The target is a dihydroneopterin aldolase/epimerase domain-containing protein from Betaproteobacteria.

Target sequence: MIQNDCCGASTERLKMRTESYTGIELHALIGVFEWEREALRPLIFDIHLTAPVSLQLSRRKIAVQLTEWLKPCRYHLLEALAEYLAQCMLREWPCSRVVIGIEKPGALGDLARVGVQIARSV

Starting minibinder sequence: QLPEKVDESSLFSFIRFKPEKYGENLEGVEIRSASYEGLLRAFRRVIDEYGSLFSEENRKKLEAGYEYLKAYFEKQ

Predicted complex (target, then binder):
């Protein structure tokens, strides 16, 4: 955790900012109905991280990490999945706060999007 | 007590309507609730208050969506 080139580097490392990574489409086992348990279902993730400016993530890096975290998931409820992922992010990254939106595309056809949003802080 | 609200944890369900499917009266509309009962109540109100602005086909789809969400929450 040392980026000590000069005084400015220390100040910038302590600064927090919120970065957003939206529209990440992945697949997971999720849902309470039998037909939902038969295959992985598409989910759309919106991730908002409040972390030091020195943390450098990207949409791609987040999608790769989410893919790995989703592999063992067998949750029925979006709220349980959201809680699990929030804790994974707080554990893995030096963020002080995460806000995760998870949408189930197609659950209300093409008329509306339904999902959950979770916010957790350290 | 106010500083705690800035960092307060939250978890809620939401429905975001797709305006291109309903016309301009629902443009940018989102309902949300920490309880499924509240979400369903808000969804019912949208259907009831804006039902005349939907085609018959879309009204039926919204009613089916309402019943889907109701069944989804009842299974827990």
């Amino acid at each position: 955790m040392i980026q000590n080139d000069c005084c400015g580097a220390s100040t910038e490392r302590l600064k927090m900012r919120t970065e957003s990574y939206t529209g990440i489409e992945l697949h997971a086992l999720i849902g309470v109905f039998e037909w939902e348990r038969e295959a992985l279902r598409p989910l759309i993730f919106d991730i908002h991280l409040t972390a030091p400016v020195s943390l450098q993530l990207s949409r791609r890096k987040i999608a790769v990490q989410l893919t790995e975290w989703l592999k063992p998931c067998r949750y029925h409820l979006l709220e349980a999945l959201a809680e699990y992922l929030a804790q994974c992010m707080l554990r893995e990254w030096p963020c002080s706060r995460v806000v995760i939106g998870i949408e189930k595309p197609g659950a209300l056809g093409d008329l509306a999007r339904v999902g959950v949003q979770i916010a957790r802080s350290v | 007590q106010l500083p705690e609200k800035v960092d307060e944890s939250s978890l809620f369900s939401f429905i975001r309507f797709k305006p291109e499917k309903y016309g301009e009266n629902l443009e940018g509309v989102e309902i949300r609730s920490a309880s499924y009962e509240g979400l369903l109540r808000a969804f019912r109100r949208v259907i009831d208050e804006y039902g005349s602005l939907f085609s018959e086909e879309n009204r039926k789809k919204l009613e089916a969506g309402y019943e889907y969400l109701k069944a989804y929450f009842e299974k827990q």

All structures and mutational effects described here come from computation, not from experiment.

The first variant carries the binder mutations F12→I and K75→Y and is predicted to be damaging relative to the starting design. In the binder's first strand, F12 pairs its backbone with target Q117 and also rests against that residue. Isoleucine keeps only the backbone pairing. In the second helix, K75 lies along target V32 and F33, whereas tyrosine finds no lasting partner. Either loss of packing could be responsible, and the starting design remains the parent.

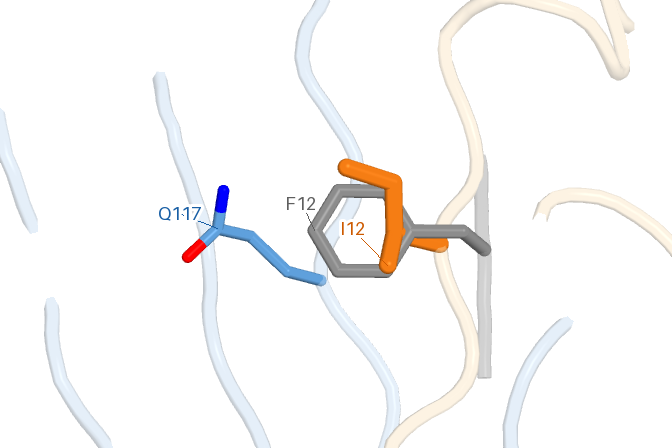
F12→I beside target Q117, with the old side chain in gray, the new one in orange and target residues in blue. In every panel, a dashed line is a polar contact in that particular model; the discussion ignores those that don't recur across predictions.

Combining K18→R with F43→H is predicted to be severely damaging. The binder's loop residue K18 lies against target D110 through R113. Arginine keeps the backbone hydrogen bond to L111 but packs over a shorter stretch, and its positive charge is still near that of R113. In the first helix, histidine reaches target L108 as F43 did, but a polar ring is probably a poorer partner for leucine. The binder's L69 also loses its contacts with target L108 and V114.

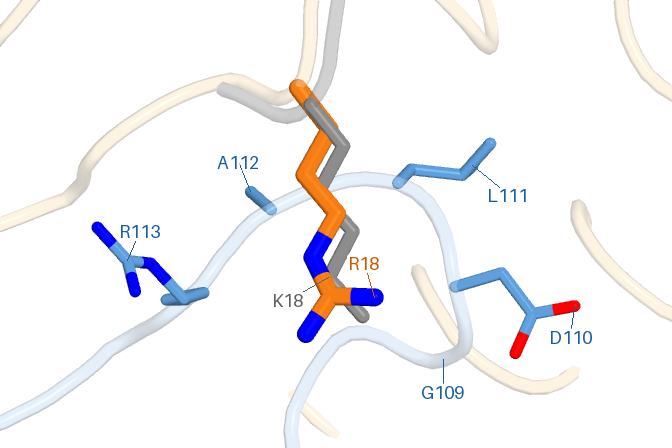
K18→R with target residues G109 through R113.

The mutations D7→L and F14→A are also predicted to be severely damaging, and no reliable binding pose emerges. In the parent, D7 only grazes target R97 and S121, while F14 covers E103, G115 and V116 from the first strand. Removing that large ring is a plausible cause, although the loss of the aspartate may contribute.

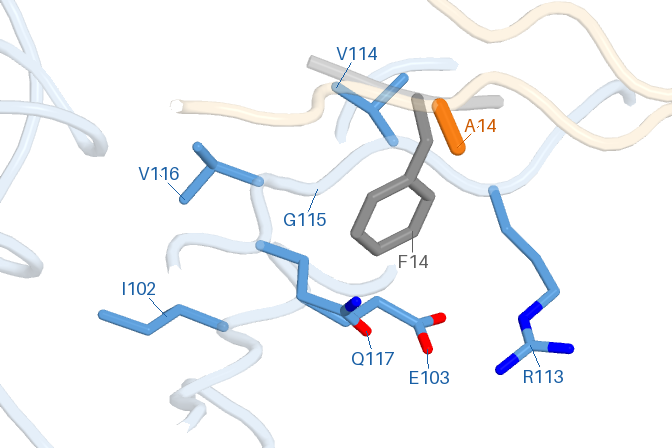
F14→A with target I102, E103 and R113 through Q117.

A variant with S13→I and Y36→H is predicted to be advantageous. S13, in the first strand, hardly reaches target G115 and V116, and Y36, in the first helix, has no persistent contact. Isoleucine now lies against target E79, while histidine hydrogen-bonds to E79 and touches L77. Two largely idle positions thus engage the same patch, with the imidazole providing a polar partner for the carboxylate. Their separate contributions are unknown, and both are carried forward in the new parent.

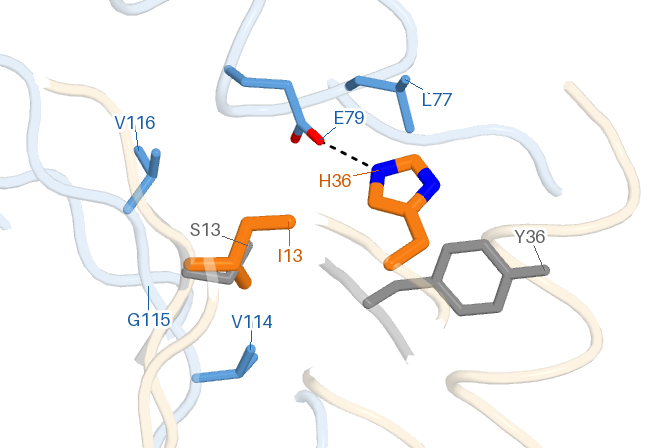
S13→I and Y36→H with target L77, E79 and V114 through V116.

Introducing F14→M and K75→Q into this parent is predicted to be damaging. Methionine preserves the backbone bond to target G115 and the packing against G115 and V116, and it extends to Q117, which the binder's F12 no longer covers. Q75 touches target F33 but loses the V32 contact that lysine made. A flexible chain may be an imperfect substitute for the flat ring at position 14, or the reduced coverage at 75 may be the cost.

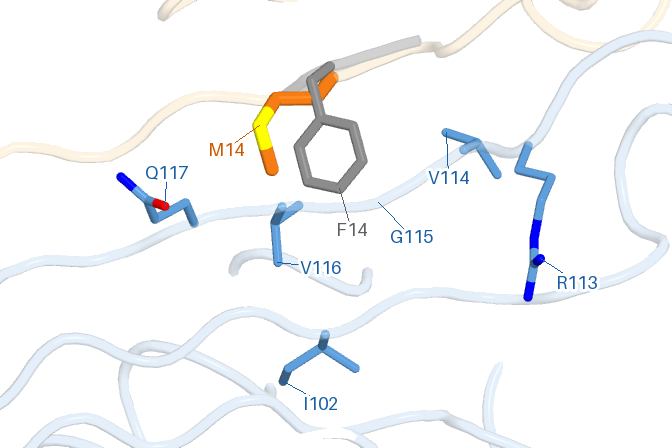
F14→M with target I102 and R113 through Q117.

The pair K5→R and I13→Q is predicted to be tolerated. Neither side chain at binder position 5 engages the target consistently. Glutamine at 13 exchanges the packing against target E79 for a hydrogen bond to it, and also touches V116. This partly polar site appears to accept either kind of interaction. With no gain, the parent is retained.

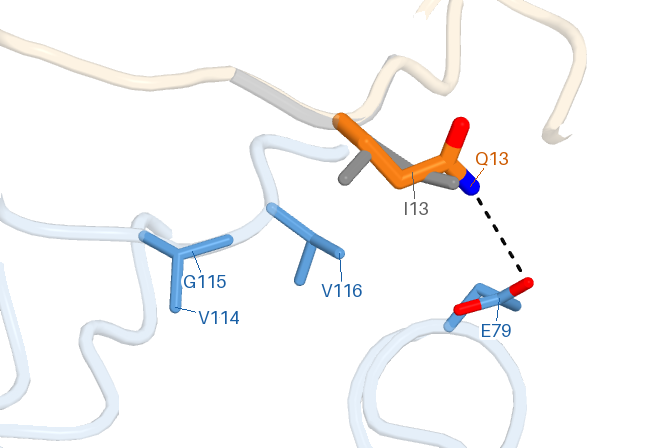
I13→Q with target E79 and V114 through V116.

For F14→G with N58→F, the predicted effect is severely damaging. Glycine gives up the packing against target G115 and V116, and its backbone pairs with R113 instead. The strand slides along the target, so that binder E8 replaces S10 opposite A119. Phenylalanine at 58, in the second helix, touches target L111 as asparagine did. Glycine is flexible and a poor strand former, which may compound the loss of the ring.

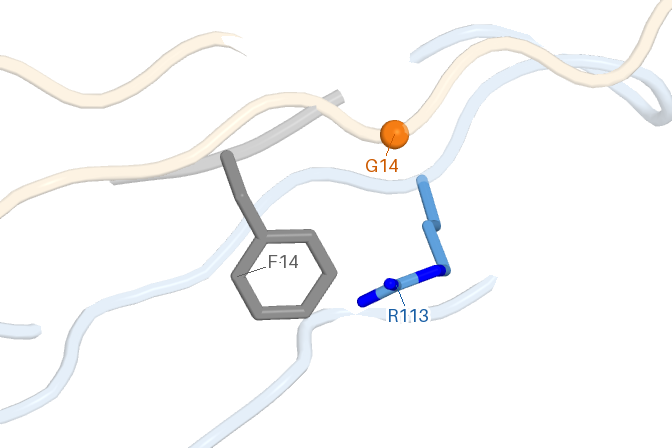
F14→G near target R113, with the old binder laid onto the new pose.

Together, L11→F and A71→G are predicted to be damaging. Phenylalanine meets the same target residues as L11, namely E79, V116 and I118, so its extra bulk reaches no new partner, and binder I13 loses touch with E79. Glycine at 71 removes the methyl group that rested on target F33 and may also loosen the second helix.

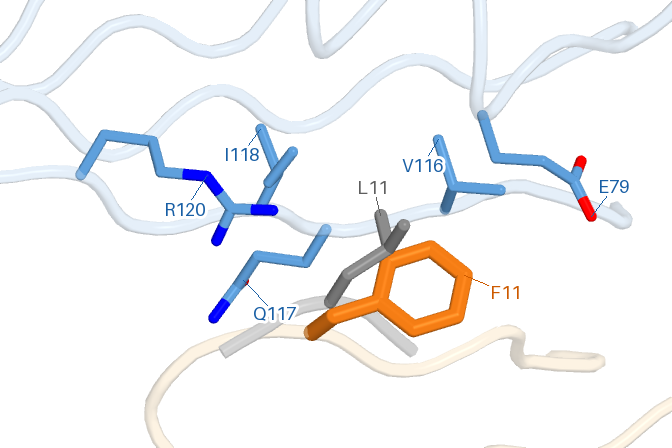
L11→F with target E79, V116, Q117, I118 and R120.

The variant bearing I13→L and N58→L is predicted to be severely damaging. The strand slides again, bringing binder F12 opposite target G115, and L13 contacts V114 where isoleucine contacted E79. L58 scarcely reaches target L111, against which asparagine packed. Leucine lacks the β-branching that suits isoleucine to a strand, but the contacts do not readily explain so large a penalty.

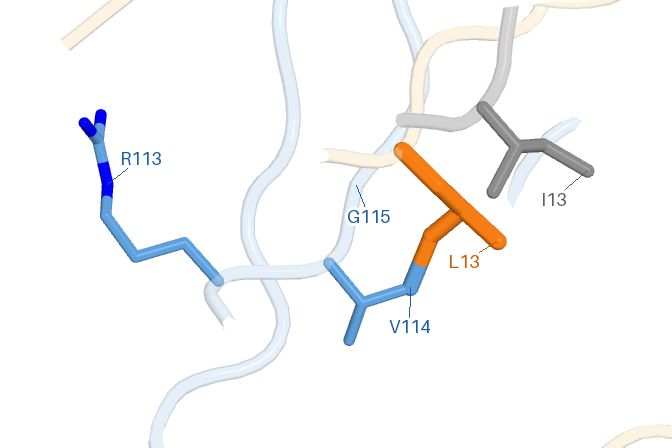
I13→L with target R113 through G115, the old binder being laid onto the new pose.

F12→Y and A34→S are predicted to be tolerated. Tyrosine keeps the backbone pairing and ring contact with target Q117 and adds a hydrogen bond to it. That bond brings no evident benefit, perhaps because water can satisfy the same groups. Binder position 34, in a loop, stays out of the interface with either residue. The parent is unchanged.

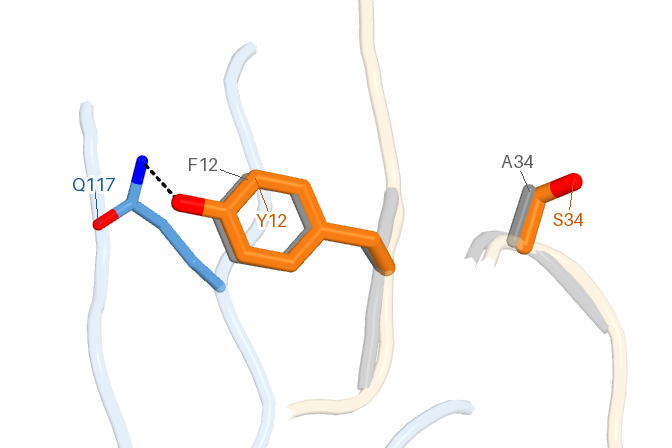
F12→Y and A34→S, with target Q117.

Replacing two hydrophobic strand residues, through L11→E and F14→N, is predicted to be severely damaging. E11 forms a salt bridge with target R120 and still touches I118, but loses the contacts of leucine with E79 and V116. N14 adds a hydrogen bond to the backbone of target G115 yet no longer covers V116, and binder S10 loses its bonds to A119 and R120. The new polar interactions apparently cannot repay the lost nonpolar packing and strand pairing.

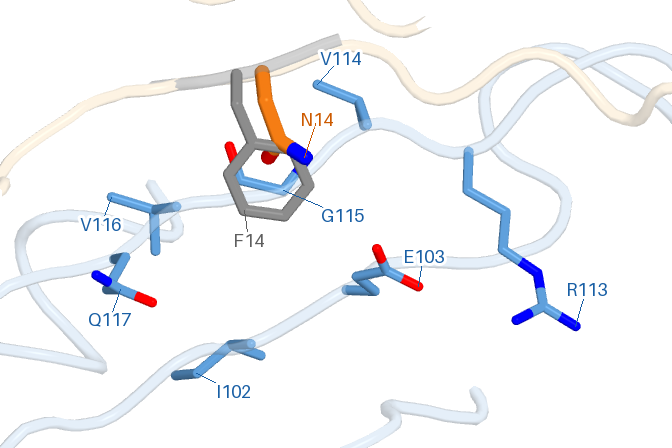
F14→N with target I102, E103 and R113 through Q117.

The combination of K18→F and Y72→M is predicted to be advantageous. F18 makes no sustained contact, so the interactions of lysine with target D110 and L111 disappear, but so does the positive charge beside R113. In the second helix, methionine keeps the hydrophobic contacts of Y72 with target V32, F33 and L77, while giving up G31 and a hydrogen bond to the H76 backbone.

The strand also shifts its register by two residues. Binder E8 now pairs with target A119, F12 occupies the site at G115 that F14 held, and D7 engages R120 and S121. Relief of charge repulsion may contribute to the gain, although the rearrangement makes the cause hard to assign. This variant becomes the parent.

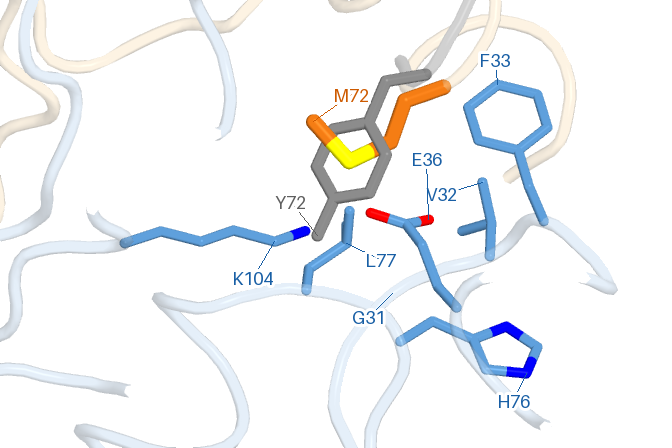
Y72→M with target G31, V32, F33, E36, H76, L77 and K104.

Pairing A34→S with the reversion M72→Y is predicted to be tolerated. Binder position 34 again has no stable contact, and tyrosine recovers target G31 and the bond to the H76 backbone. Since A34→S also appeared in an earlier neutral variant, methionine and tyrosine seem about equally suitable at 72, which points to K18→F as the likelier source of the preceding gain. The parent keeps A34 and M72.

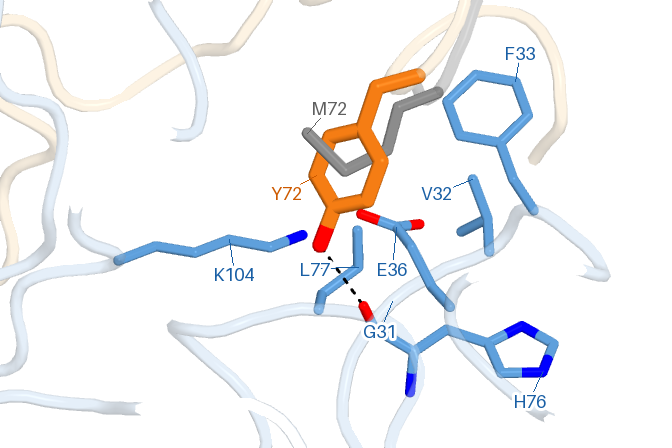
M72→Y with target G31, V32, F33, E36, H76, L77 and K104.

A variant containing V6→T and N58→T is likewise predicted to be tolerated. Binder residue 6 bonds to target R97 through its backbone, which threonine can do as well as valine. T58 has only a glancing contact with target L111, less than asparagine had. The strand returns to its earlier pairing, with binder S10 opposite target A119, suggesting that register alone does not decide the outcome. Neither mutation is adopted.

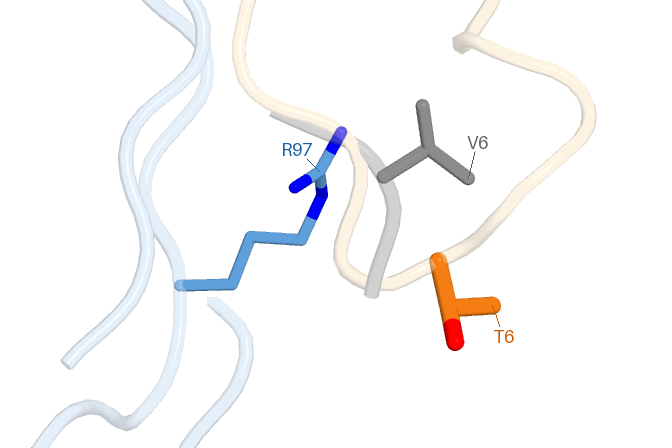
V6→T beside target R97, with the old binder laid onto the new pose.

With L2→F and F12→L, the prediction is a severely damaging effect. Binder L2 has no regular partner, and phenylalanine there merely brushes target Q117. In the parent, F12 lies across target V114, G115 and V116. Leucine leaves that site and retains only a backbone pairing with Q117 as the strand slips back. As with the earlier isoleucine, an aliphatic side chain at 12 fails to reproduce the packing of the ring, which may account for the penalty.

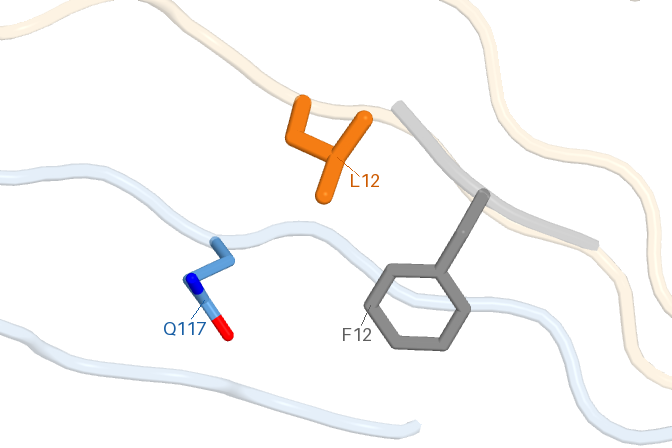
F12→L near target Q117, with the old binder laid onto the new pose.

The mutations D7→L and R32→S are predicted to be severely damaging and leave the binder without a dependable pose. In the parent, D7 lies against target R120 and hydrogen-bonds to the S121 backbone, while R32 reaches from the binder's second strand to bond with target Q117. Leucine has no polar side-chain group, and serine is probably too short to replace arginine. Both variants containing D7→L lose a defined pose, which casts suspicion on that mutation without isolating it.

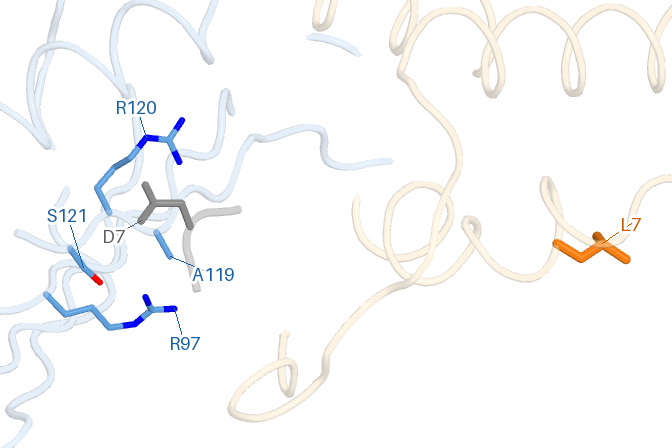
D7→L with target R97 and A119 through S121, the variant being laid onto the parent's pose.

Changing two neighbors, E8→D and S9→V, is predicted to be severely damaging, again with no well-defined complex. The backbone of binder E8 bonds to target A119 and R120, and S9 also hydrogen-bonds to R120. Valine lacks the serine hydroxyl, and aspartate is less suited to a strand than glutamate, so either could unsettle this end of the pairing.

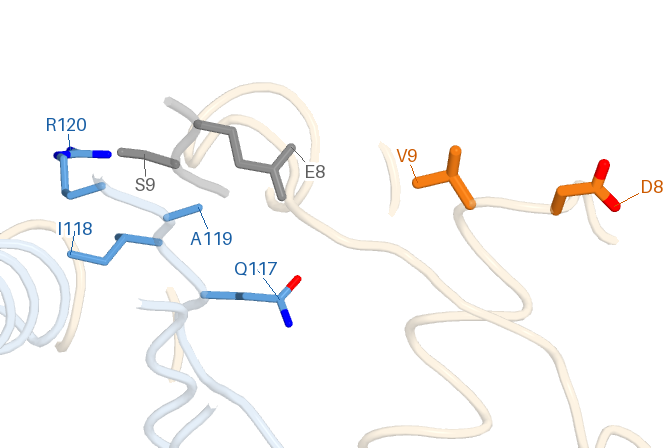
E8→D and S9→V with target Q117 through R120, the variant being laid onto the parent's pose.

The variant with E8→P and R32→A is predicted to be severely damaging. Proline has no backbone NH to donate, and it only skims target A119 and R120, where E8 formed hydrogen bonds. Alanine at 32 loses the bond to target Q117. The strand falls back to its earlier register, and binder D7 and S9 release R120, consistent with disruption of the polar network at this end.

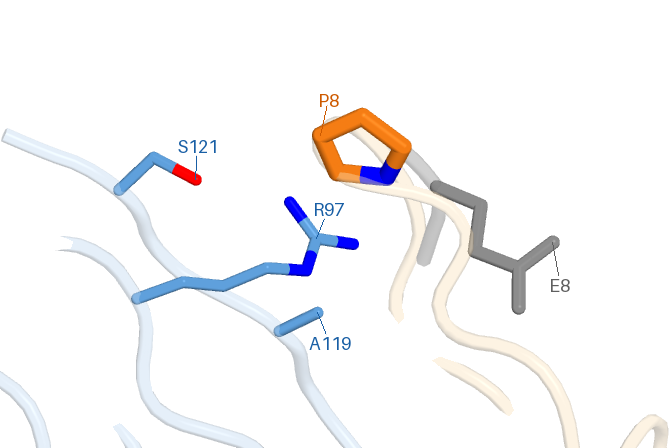
E8→P with target R97, A119 and S121, the old binder being laid onto the new pose.

The best design overall therefore carries S13→I, K18→F, Y36→H and Y72→M. It is predicted to be far better than the starting design, and its interface is modelled with confidence.

Final sequence: QLPEKVDESSLFIFIRFFPEKYGENLEGVEIRSASHEGLLRAFRRVIDEYGSLFSEENRKKLEAGYEYLKAMFEKQ

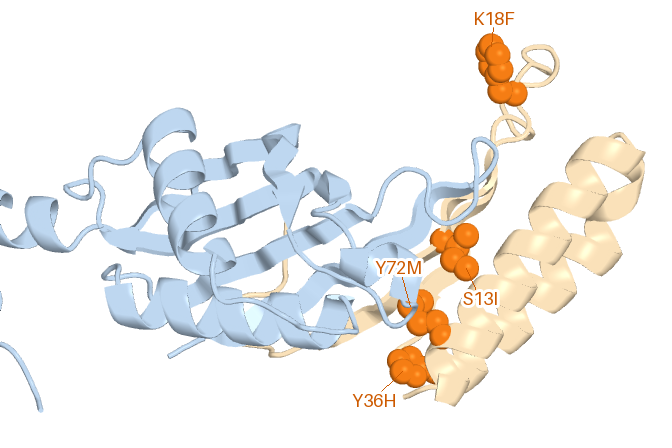
The final complex, with the target in pale blue, the binder in pale orange and the side chains that differ from the start as orange spheres.

The predictions favor a binder that lays a strand along the target's own, with binder residues 8, 10, 12, 14 and 16 making backbone bonds to target A119, Q117, G115, R113 and L111, respectively. Aromatic rings are preferred at binder positions 12 and 14, one of which covers target G115 and V116 in either register. Leucine suits position 11, and isoleucine at 13 meets target L108 and V114 in the final pose. Polar side chains are favored around this core, with binder D7 and S9 at target R120, R32 at Q117 and H36 at E79.

The binder's helices supply the remaining cover. F43 and L69 meet target L108, while N58, K61 and L62 surround L111, with K61 also forming a salt bridge to D110. Y68, though never varied, spans target F33, W35, A107 and L108 and hydrogen-bonds to E36 and K104. The hydrophobic patch of target V32, F33 and L77 is well served by methionine or tyrosine at 72, flanked by A71 and the long chain of K75.

Because the mutations come in pairs, preferences at single positions remain inferences. The predictions argue against glycine or proline in the pairing strand, against trading its large hydrophobic side chains for small or polar ones, and against stripping the polar groups that face target R120 and Q117. More tentatively, they also disfavor a positive charge at binder position 18 beside target R113.